# A minibinder for a TniQ family protein

The target is a TniQ family protein from Actinomycetes.

Target sequence: MWPSVPGPLRVRPLPREATASYLTRLAATYRLTPAQLLDGHGITVTGTEHTPPAAEIRLNAEAARRLSGFTRIPLTHLTRALPHLRPPAPSSANTGAHGTPTAHWHALEPALQPLPACTACTIRRSPHTAAPAWIHPPPGLPRNMICTRHQQASSDPRHTAPLDIRPVPELTQAHLHARRRRTPTSLSWASTITTRWYDHQQHVHERWHTRLHRLTATNPHLASGSASPALTCRELITYPETLTLATALDRLPPNPLTRTHQTAFLHQLADRLQLPRLAPADHDLLWKRLTTH

Starting binder: MEKYITIEEAFEIANKAYEKAKEKGIDPYVAFQFMAIFRQIIEEHKKKNGNKKIISKDDLIEEINEYKDEIDEDVLKIFFKELKEFK

Here is the predicted structure of the unmutated complex.
Amino acid sequence: MWPSVPGPLRVRPLPREATASYLTRLAATYRLTPAQLLDGHGITVTGTEHTPPAAEIRLNAEAARRLSGFTRIPLTHLTRALPHLRPPAPSSANTGAHGTPTAHWHALEPALQPLPACTACTIRRSPHTAAPAWIHPPPGLPRNMICTRHQQASSDPRHTAPLDIRPVPELTQAHLHARRRRTPTSLSWASTITTRWYDHQQHVHERWHTRLHRLTATNPHLASGSASPALTCRELITYPETLTLATALDRLPPNPLTRTHQTAFLHQLADRLQLPRLAPADHDLLWKRLTTH
Amino acid sequence: MEKYITIEEAFEIANKAYEKAKEKGIDPYVAFQFMAIFRQIIEEHKKKNGNKKIISKDDLIEEINEYKDEIDEDVLKIFFKELKEFK
């Protein structure tokens, strides 16, 4: 019997790694394609394979168990590290528990595609291959990958590699503070507001323009992308102010604010953003929310 | 140069042997196991001889033969044929 012989080389997934990314790195360690790796484990493959980040792959229970045996990683640890490993809960009549091991490729909409992961973290986990990794950021907005240990980040799947953020230390500092506290419940709403400010050059736009300049000067691969760095880095550039705004929004009472309370809120927020004031504008979502019901 | 191949060429030959084994109806798991052992052999060679990008064909054959009890006999025959025919 030649069943669950573990592979001689260890390849560890990154936290929240795309399954397609992990399989690609694992296969590349043995100079194989993902298709050859899966075939060698008797895993039936359906769907059209694409390279990361454009597609994801889901394994049924038997296929995942074979992967666990080969990688020497307990199935529970694989499932935790690879959030898209298993399909969504199908009907109770599924055959995955005792059926033929199968894997299924499905295309991802651009908004759902994973982001480039930290290259240093990737190399530590698969030192025998140069294959890159891709990770699914936590659900919601902003969709950022930030590695504080190696000061790398990404915010758009069109980034072909992670960005060096050493020249923008406020990104790392903001992320470290956020990790030590409870995530603001208003984070996605705050991200919507700050990206609108960014797009309309409102409030902190000179600060954000300076960050973008430093980021692009250090990351020349941004210039070769199909979309402008101003667009693809938007959620990353605005991230510290998004966190500040989200914290402030979490403290708003449920009732509509009086004009006096609106003024006080805006004054306090301006202080926390290190601005003399926040002037209203016709398309400013924050102002519209404070003045309407 | 005449009796050497690159590590990349060695993997190219191993992949060709893998595919030919599948064409002959050898179990894909058995052929895959050869690729896993082959990767281990290359890593052991690098440890012993430094991180060079070439390997002697004779050294490769000797090092593979140290694992012949763990490698399917038919896969091994295919690999050695491909190695000797490689230009």

Nothing here was measured: all structures and effects on binding are computational predictions.

## The binder's helical face

The first variant has methionine in place of Asn15 and leucine in place of Phe32, and binding is predicted to be strongly favoured over the start. Asn15 hydrogen-bonds to the backbone of target Arg31, whereas methionine only grazes that region. The binder's new leucine keeps phenylalanine's contacts with target Gly40, His41 and Phe70 but loses target Leu32 and Leu37, and binder Met35 also leaves target Leu32. These losses do not explain the gain, and neither change can be credited alone. This variant becomes the parent.

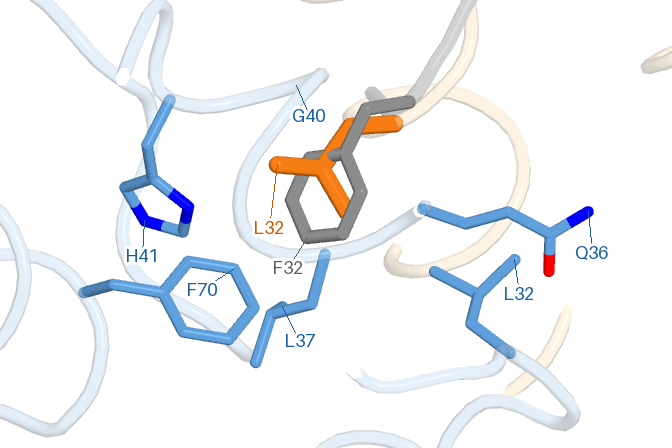
Leucine (orange, new) in place of Phe32 (gray, old), with target residues in blue, including Gly40, His41 and Phe70. In every panel, a dashed line is a polar contact in that particular model; some don't hold up in repeat predictions, and the text doesn't count them.

With tyrosine in place of Gln33, the design is a stronger predicted binder than the parent. Both side chains lie against target Val5, but an aromatic ring probably covers that nonpolar residue better than an amide. Binder Leu32 and Met35 also pick up target Leu32, amid gains and losses elsewhere. The tyrosine is carried forward.

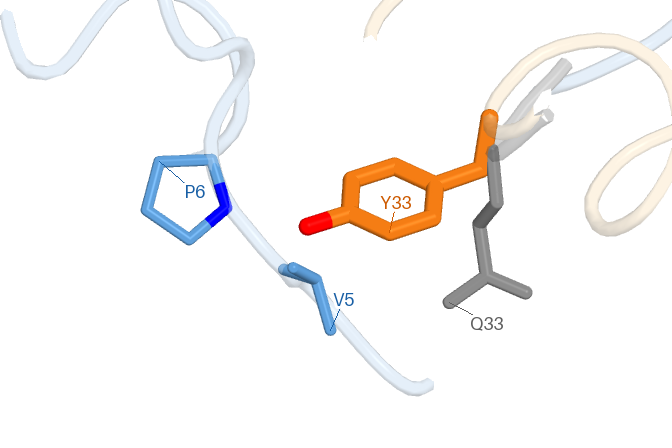
Tyrosine in place of Gln33, with target Val5 and Pro6.

Aspartate in place of Glu8, leucine in place of Ala36, tyrosine in place of His45 and arginine in place of Glu62 are together predicted to enhance affinity. Leucine keeps alanine's contacts with target Pro8 and Tyr30 and reaches Phe70. Aspartate preserves the salt bridge to target Arg31, while positions 45 and 62 make no lasting contact before or after. Better hydrophobic filling at 36 is plausible, though not isolated here. All four changes enter the parent.

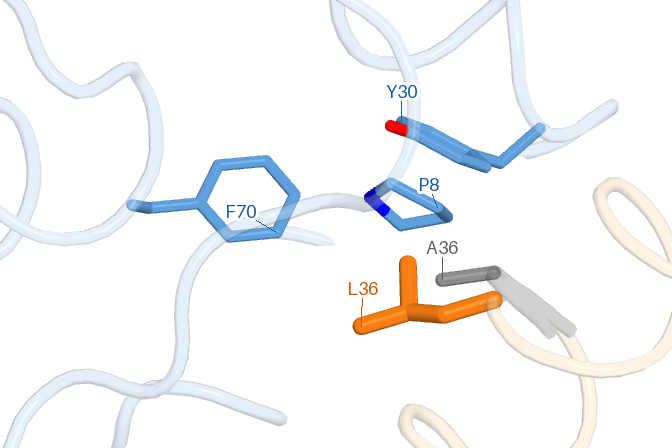
Leucine in place of Ala36, with target Pro8, Tyr30 and Phe70.

## Around target Tyr30, Arg31 and Leu32

According to the model, alanine in place of Phe11 with glutamine in place of Leu36 greatly decreases binding. In the parent, Phe11 rests on target Arg31 and Leu36 occupies the target's Pro8, Tyr30 and Phe70 patch. The variant cannot be placed reliably, so it is only an inference that removing the ring or burying a polar amide is costly. The parent stays.

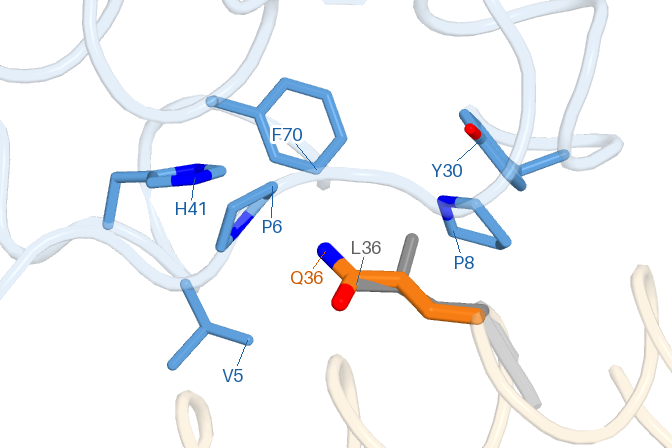
Glutamine in place of Leu36, overlaid on the parent's pose, with target Pro8, Tyr30 and Phe70.

With alanine in place of Phe11, isoleucine in place of Leu32, asparagine in place of Gln40 and histidine in place of Glu43, binding is predicted to be strongly disfavoured. The original residues meet target Arg31, Gly40 and His41, Pro8, and Leu9 and His128, respectively. No dependable pose emerges. Losing Phe11 is again a suspect, but it is not tested alone.

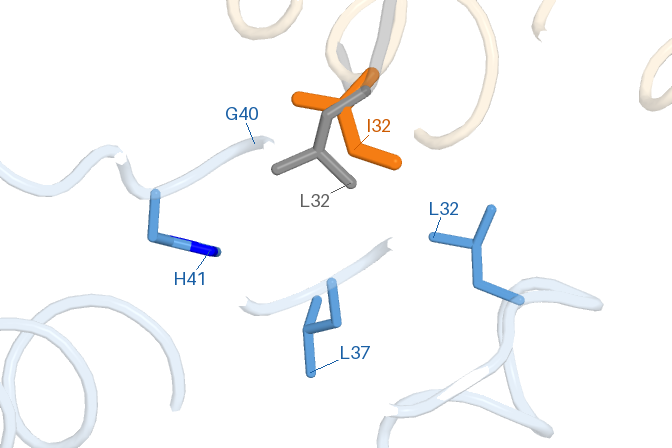
Isoleucine in place of binder Leu32, overlaid on the parent's pose, with target Leu37, Gly40 and His41.

Lysine in place of Met35 gives a much weaker predicted binder than the parent. Methionine sits against target Leu32, and with lysine the binding geometry is unresolved. Both side chains are long and flexible, but a charge probably suits this nonpolar contact poorly.

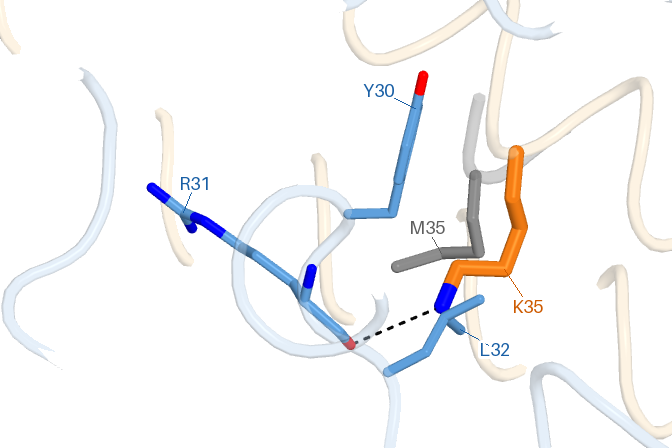
Lysine in place of Met35, with target Tyr30, Arg31 and Leu32.

Tryptophan in place of Tyr18 with asparagine in place of Glu43 is predicted to reduce affinity sharply. Tyr18 lies on target Leu32 and Gln36, while Glu43 touches target Leu9 and hydrogen-bonds to His128. The larger ring may crowd its site, or the shorter amide may fall short, but there is no trustworthy complex to decide between them.

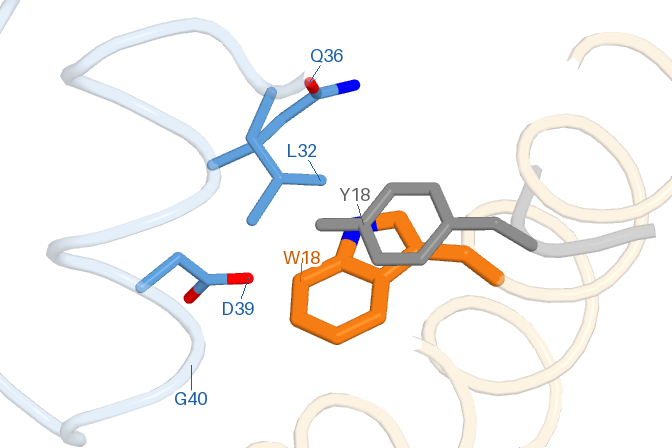
Tryptophan in place of Tyr18, with target Leu32, Gln36 and Asp39.

In the model, tryptophan in place of Ile7, isoleucine in place of Met15, arginine in place of Lys22 and methionine in place of Arg39 greatly decrease binding. Position 7 loses its faint contact with target Arg31, and position 15 moves from target Gln36 to Pro8. Position 22 trades a salt bridge with target Asp39 for a place beside the like-charged Arg31. Arg39 lies on target Leu9 and Tyr30 and hydrogen-bonds to the Thr29 backbone, whereas methionine merely brushes target Pro6. Such different partners suggest that the whole binder has shifted.

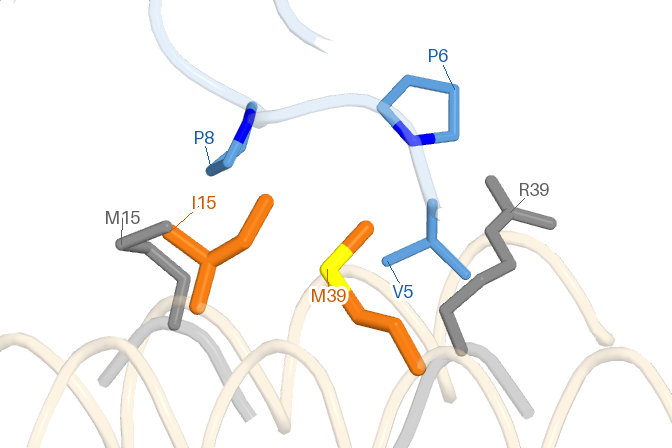
Methionine in place of Arg39 and isoleucine in place of Met15, with the parent overlaid on the new pose near target Val5, Pro6 and Pro8.

With aspartate in place of Phe11, arginine in place of Tyr18, methionine in place of Asp27 and glutamate in place of Met35, binding is expected to be strongly disfavoured. Asp27, in a loop, has no regular target partner, but the others cover target Arg31, Leu32 and Gln36. Putting charges there probably spoils the packing, although the variant's placement is uncertain.

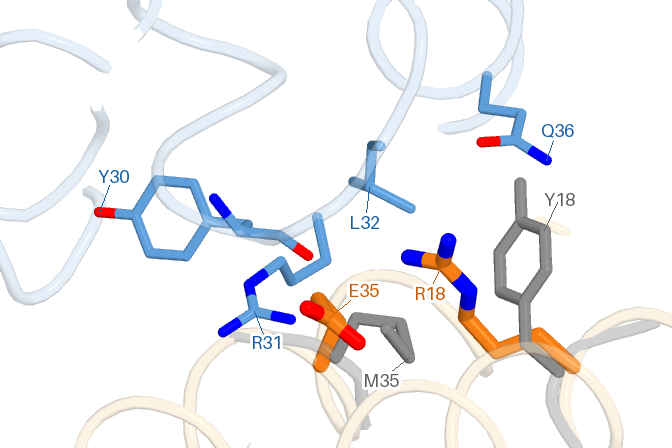
Arginine in place of Tyr18 and glutamate in place of Met35, overlaid on the parent's pose, with target Arg31, Leu32 and Gln36.

Tyrosine in place of Glu19, isoleucine in place of Met35, glycine in place of Leu36 and tyrosine in place of Gln40 make a far weaker predicted binder. Glu19 only skims target Gln36, while the others engage target Leu32 and the Pro8 patch. The new contacts cannot be assigned, but glycine removes a packing side chain and may loosen the second helix. The parent is unchanged.

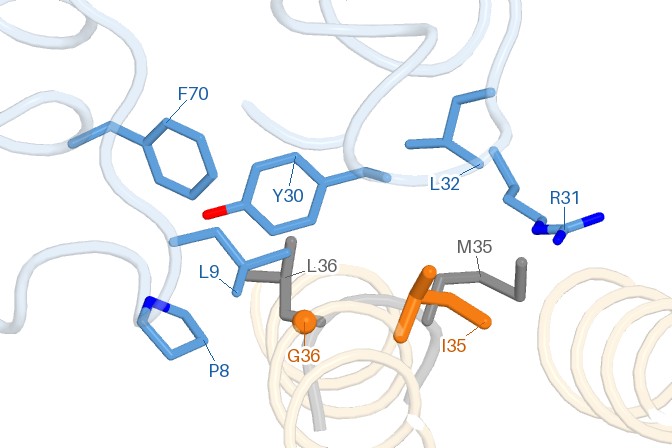
Glycine in place of Leu36 and isoleucine in place of Met35, with target Pro8, Tyr30, Leu32 and Phe70.

## Along the binder's second helix

Glutamate in place of Tyr29 is predicted to be roughly neutral for affinity. Tyrosine leans on target Trp2, and glutamate on neighbouring Pro3. This end of the helix may be exposed enough to accept either a ring or a charge. The parent keeps tyrosine.

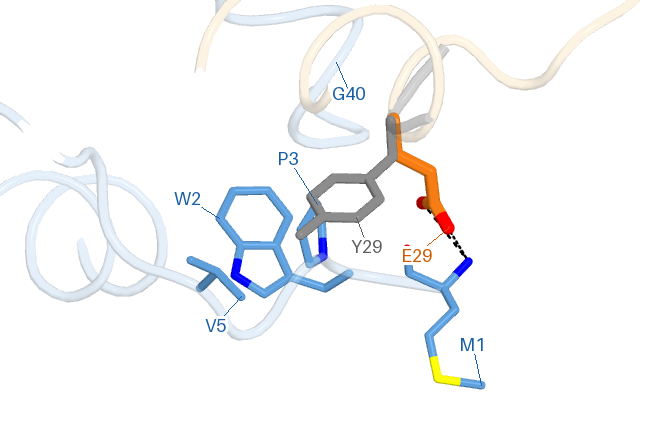
Glutamate in place of Tyr29, with target Trp2, Pro3 and Val5.

According to the model, phenylalanine in place of Tyr18, valine in place of Leu36, proline in place of Arg39 and alanine in place of Glu43 greatly decrease binding. No clear pose results. The new side chains cannot reproduce the hydrogen bonds from Arg39 to target Thr29 or from Glu43 to target His128, and proline may also distort the helix.

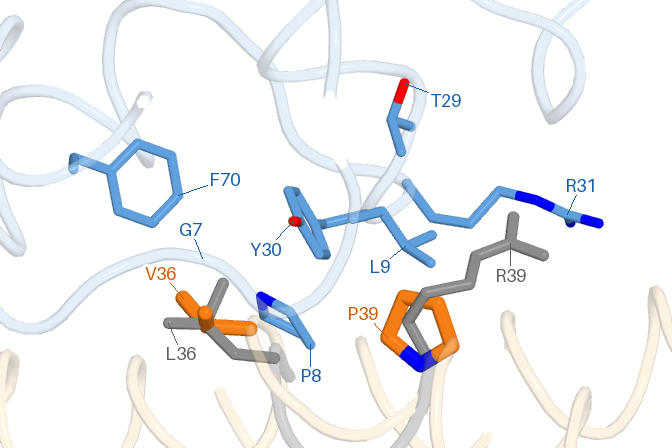
Valine in place of Leu36 and proline in place of Arg39, overlaid on the parent's pose, with target Pro8, Leu9, Thr29 and Tyr30.

With leucine in place of Met35, binding is predicted to be strongly disfavoured. The parent's contact with target Leu32 gives way to an ill-defined complex, as it does with lysine, so charge cannot be the whole explanation. The site seems to need a side chain that is both nonpolar and unbranched.

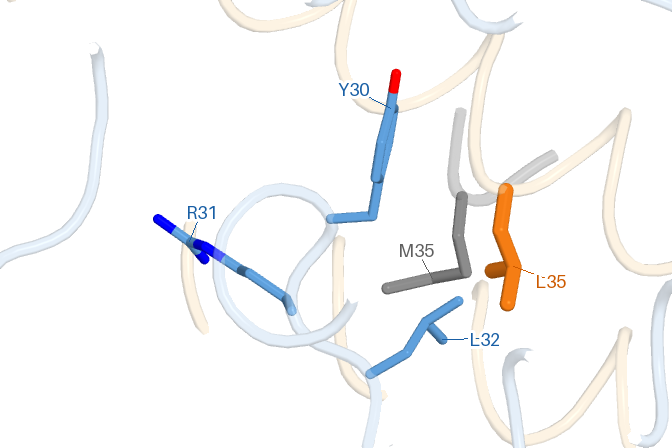
Leucine in place of Met35, with target Tyr30, Arg31 and Leu32.

Valine in place of Leu36 gives predicted binding comparable to the parent's. Though shorter, valine still touches target Pro8, Tyr30 and Phe70. The large loss in the proline-containing variant therefore probably comes from its other changes or their combination. Leucine is retained.

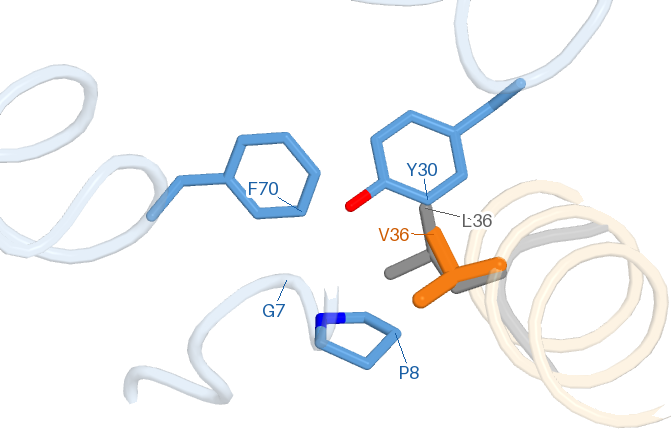
Valine in place of Leu36, with target Pro8, Tyr30 and Phe70.

## The binder's helices and loops

Arginine in place of Asp8, asparagine in place of Tyr18, leucine in place of Asp27 and tyrosine in place of Leu36 are predicted to reduce affinity greatly. Without a reliable pose, the reasons are conjecture. Arginine could turn the salt bridge with target Arg31 into repulsion, asparagine offers target Leu32 and Gln36 less surface, and tyrosine may overfill the patch at target Tyr30. Position 27 has no stable contact to lose.

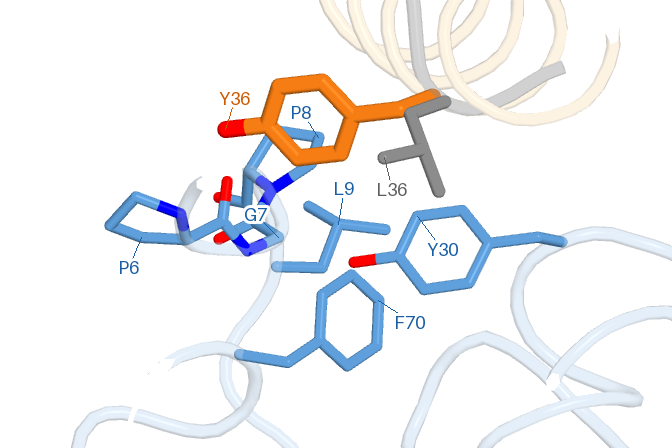
Tyrosine in place of Leu36, overlaid on the parent's pose, with target Pro8, Tyr30 and Phe70.

In the model, lysine in place of Glu2 leaves binding about the same. Neither side chain engages the target from this loop, which probably explains why reversing the charge matters little, even though binder Leu36 slips off target Pro8. The change is not kept.

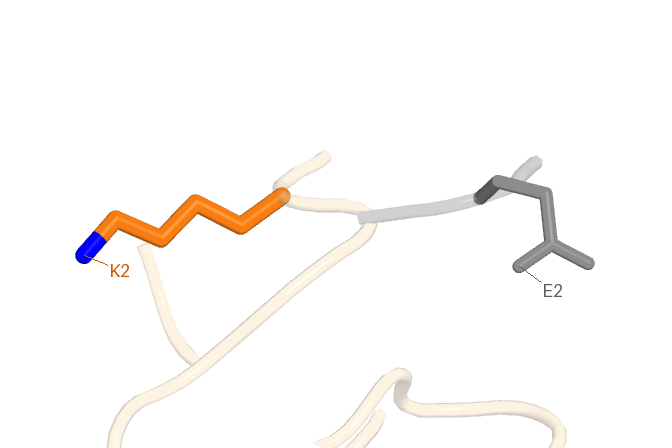
Lysine in place of Glu2, with the parent overlaid on the new pose and no target residue near enough to draw.

## The whole interface

The best design is the third variant, predicted to bind far better than the start. It carries Asp8, Met15, Leu32, Tyr33, Leu36, Tyr45 and Arg62.

Final binder: MEKYITIDEAFEIAMKAYEKAKEKGIDPYVALYFMLIFRQIIEEYKKKNGNKKIISKDDLIREINEYKDEIDEDVLKIFFKELKEFK

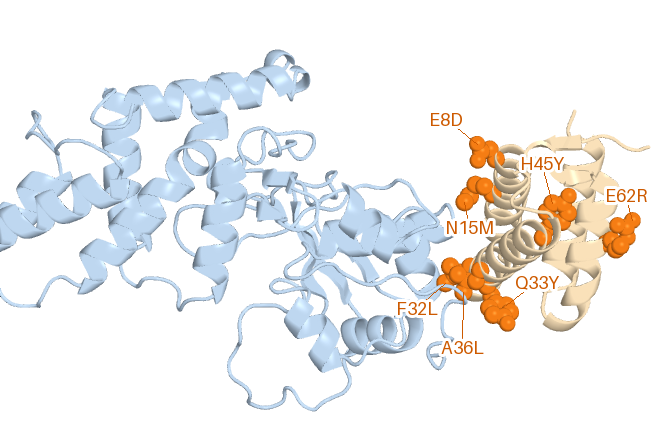
The final complex, with the target pale blue, the binder pale orange and side chains that differ from the start as orange spheres.

The predictions favour a nonpolar centre on the binder's second helix. Single changes support methionine at 35 against target Leu32, tyrosine at 33 against target Val5, and leucine or valine at 36 against target Pro8, Tyr30 and Phe70. Binder Met15 and Leu32 are supported only as a pair.

Around this centre, the evidence comes from contacts and combined changes. It favours an acid at 8 and phenylalanine at 11 for target Arg31, tyrosine at 18 for target Leu32 and Gln36, and lysine at 22 for target Asp39. Binder Arg39 and Glu43 supply hydrogen bonds to the target's Thr29 backbone and His128. Positions 2 and 29 tolerate the changes tried.

Above all, the predictions argue against replacing binder Met35, even with leucine. Less directly, they argue against removing the rings at 11 and 18, putting a polar or bulky residue at 36, and introducing glycine or proline into the second helix.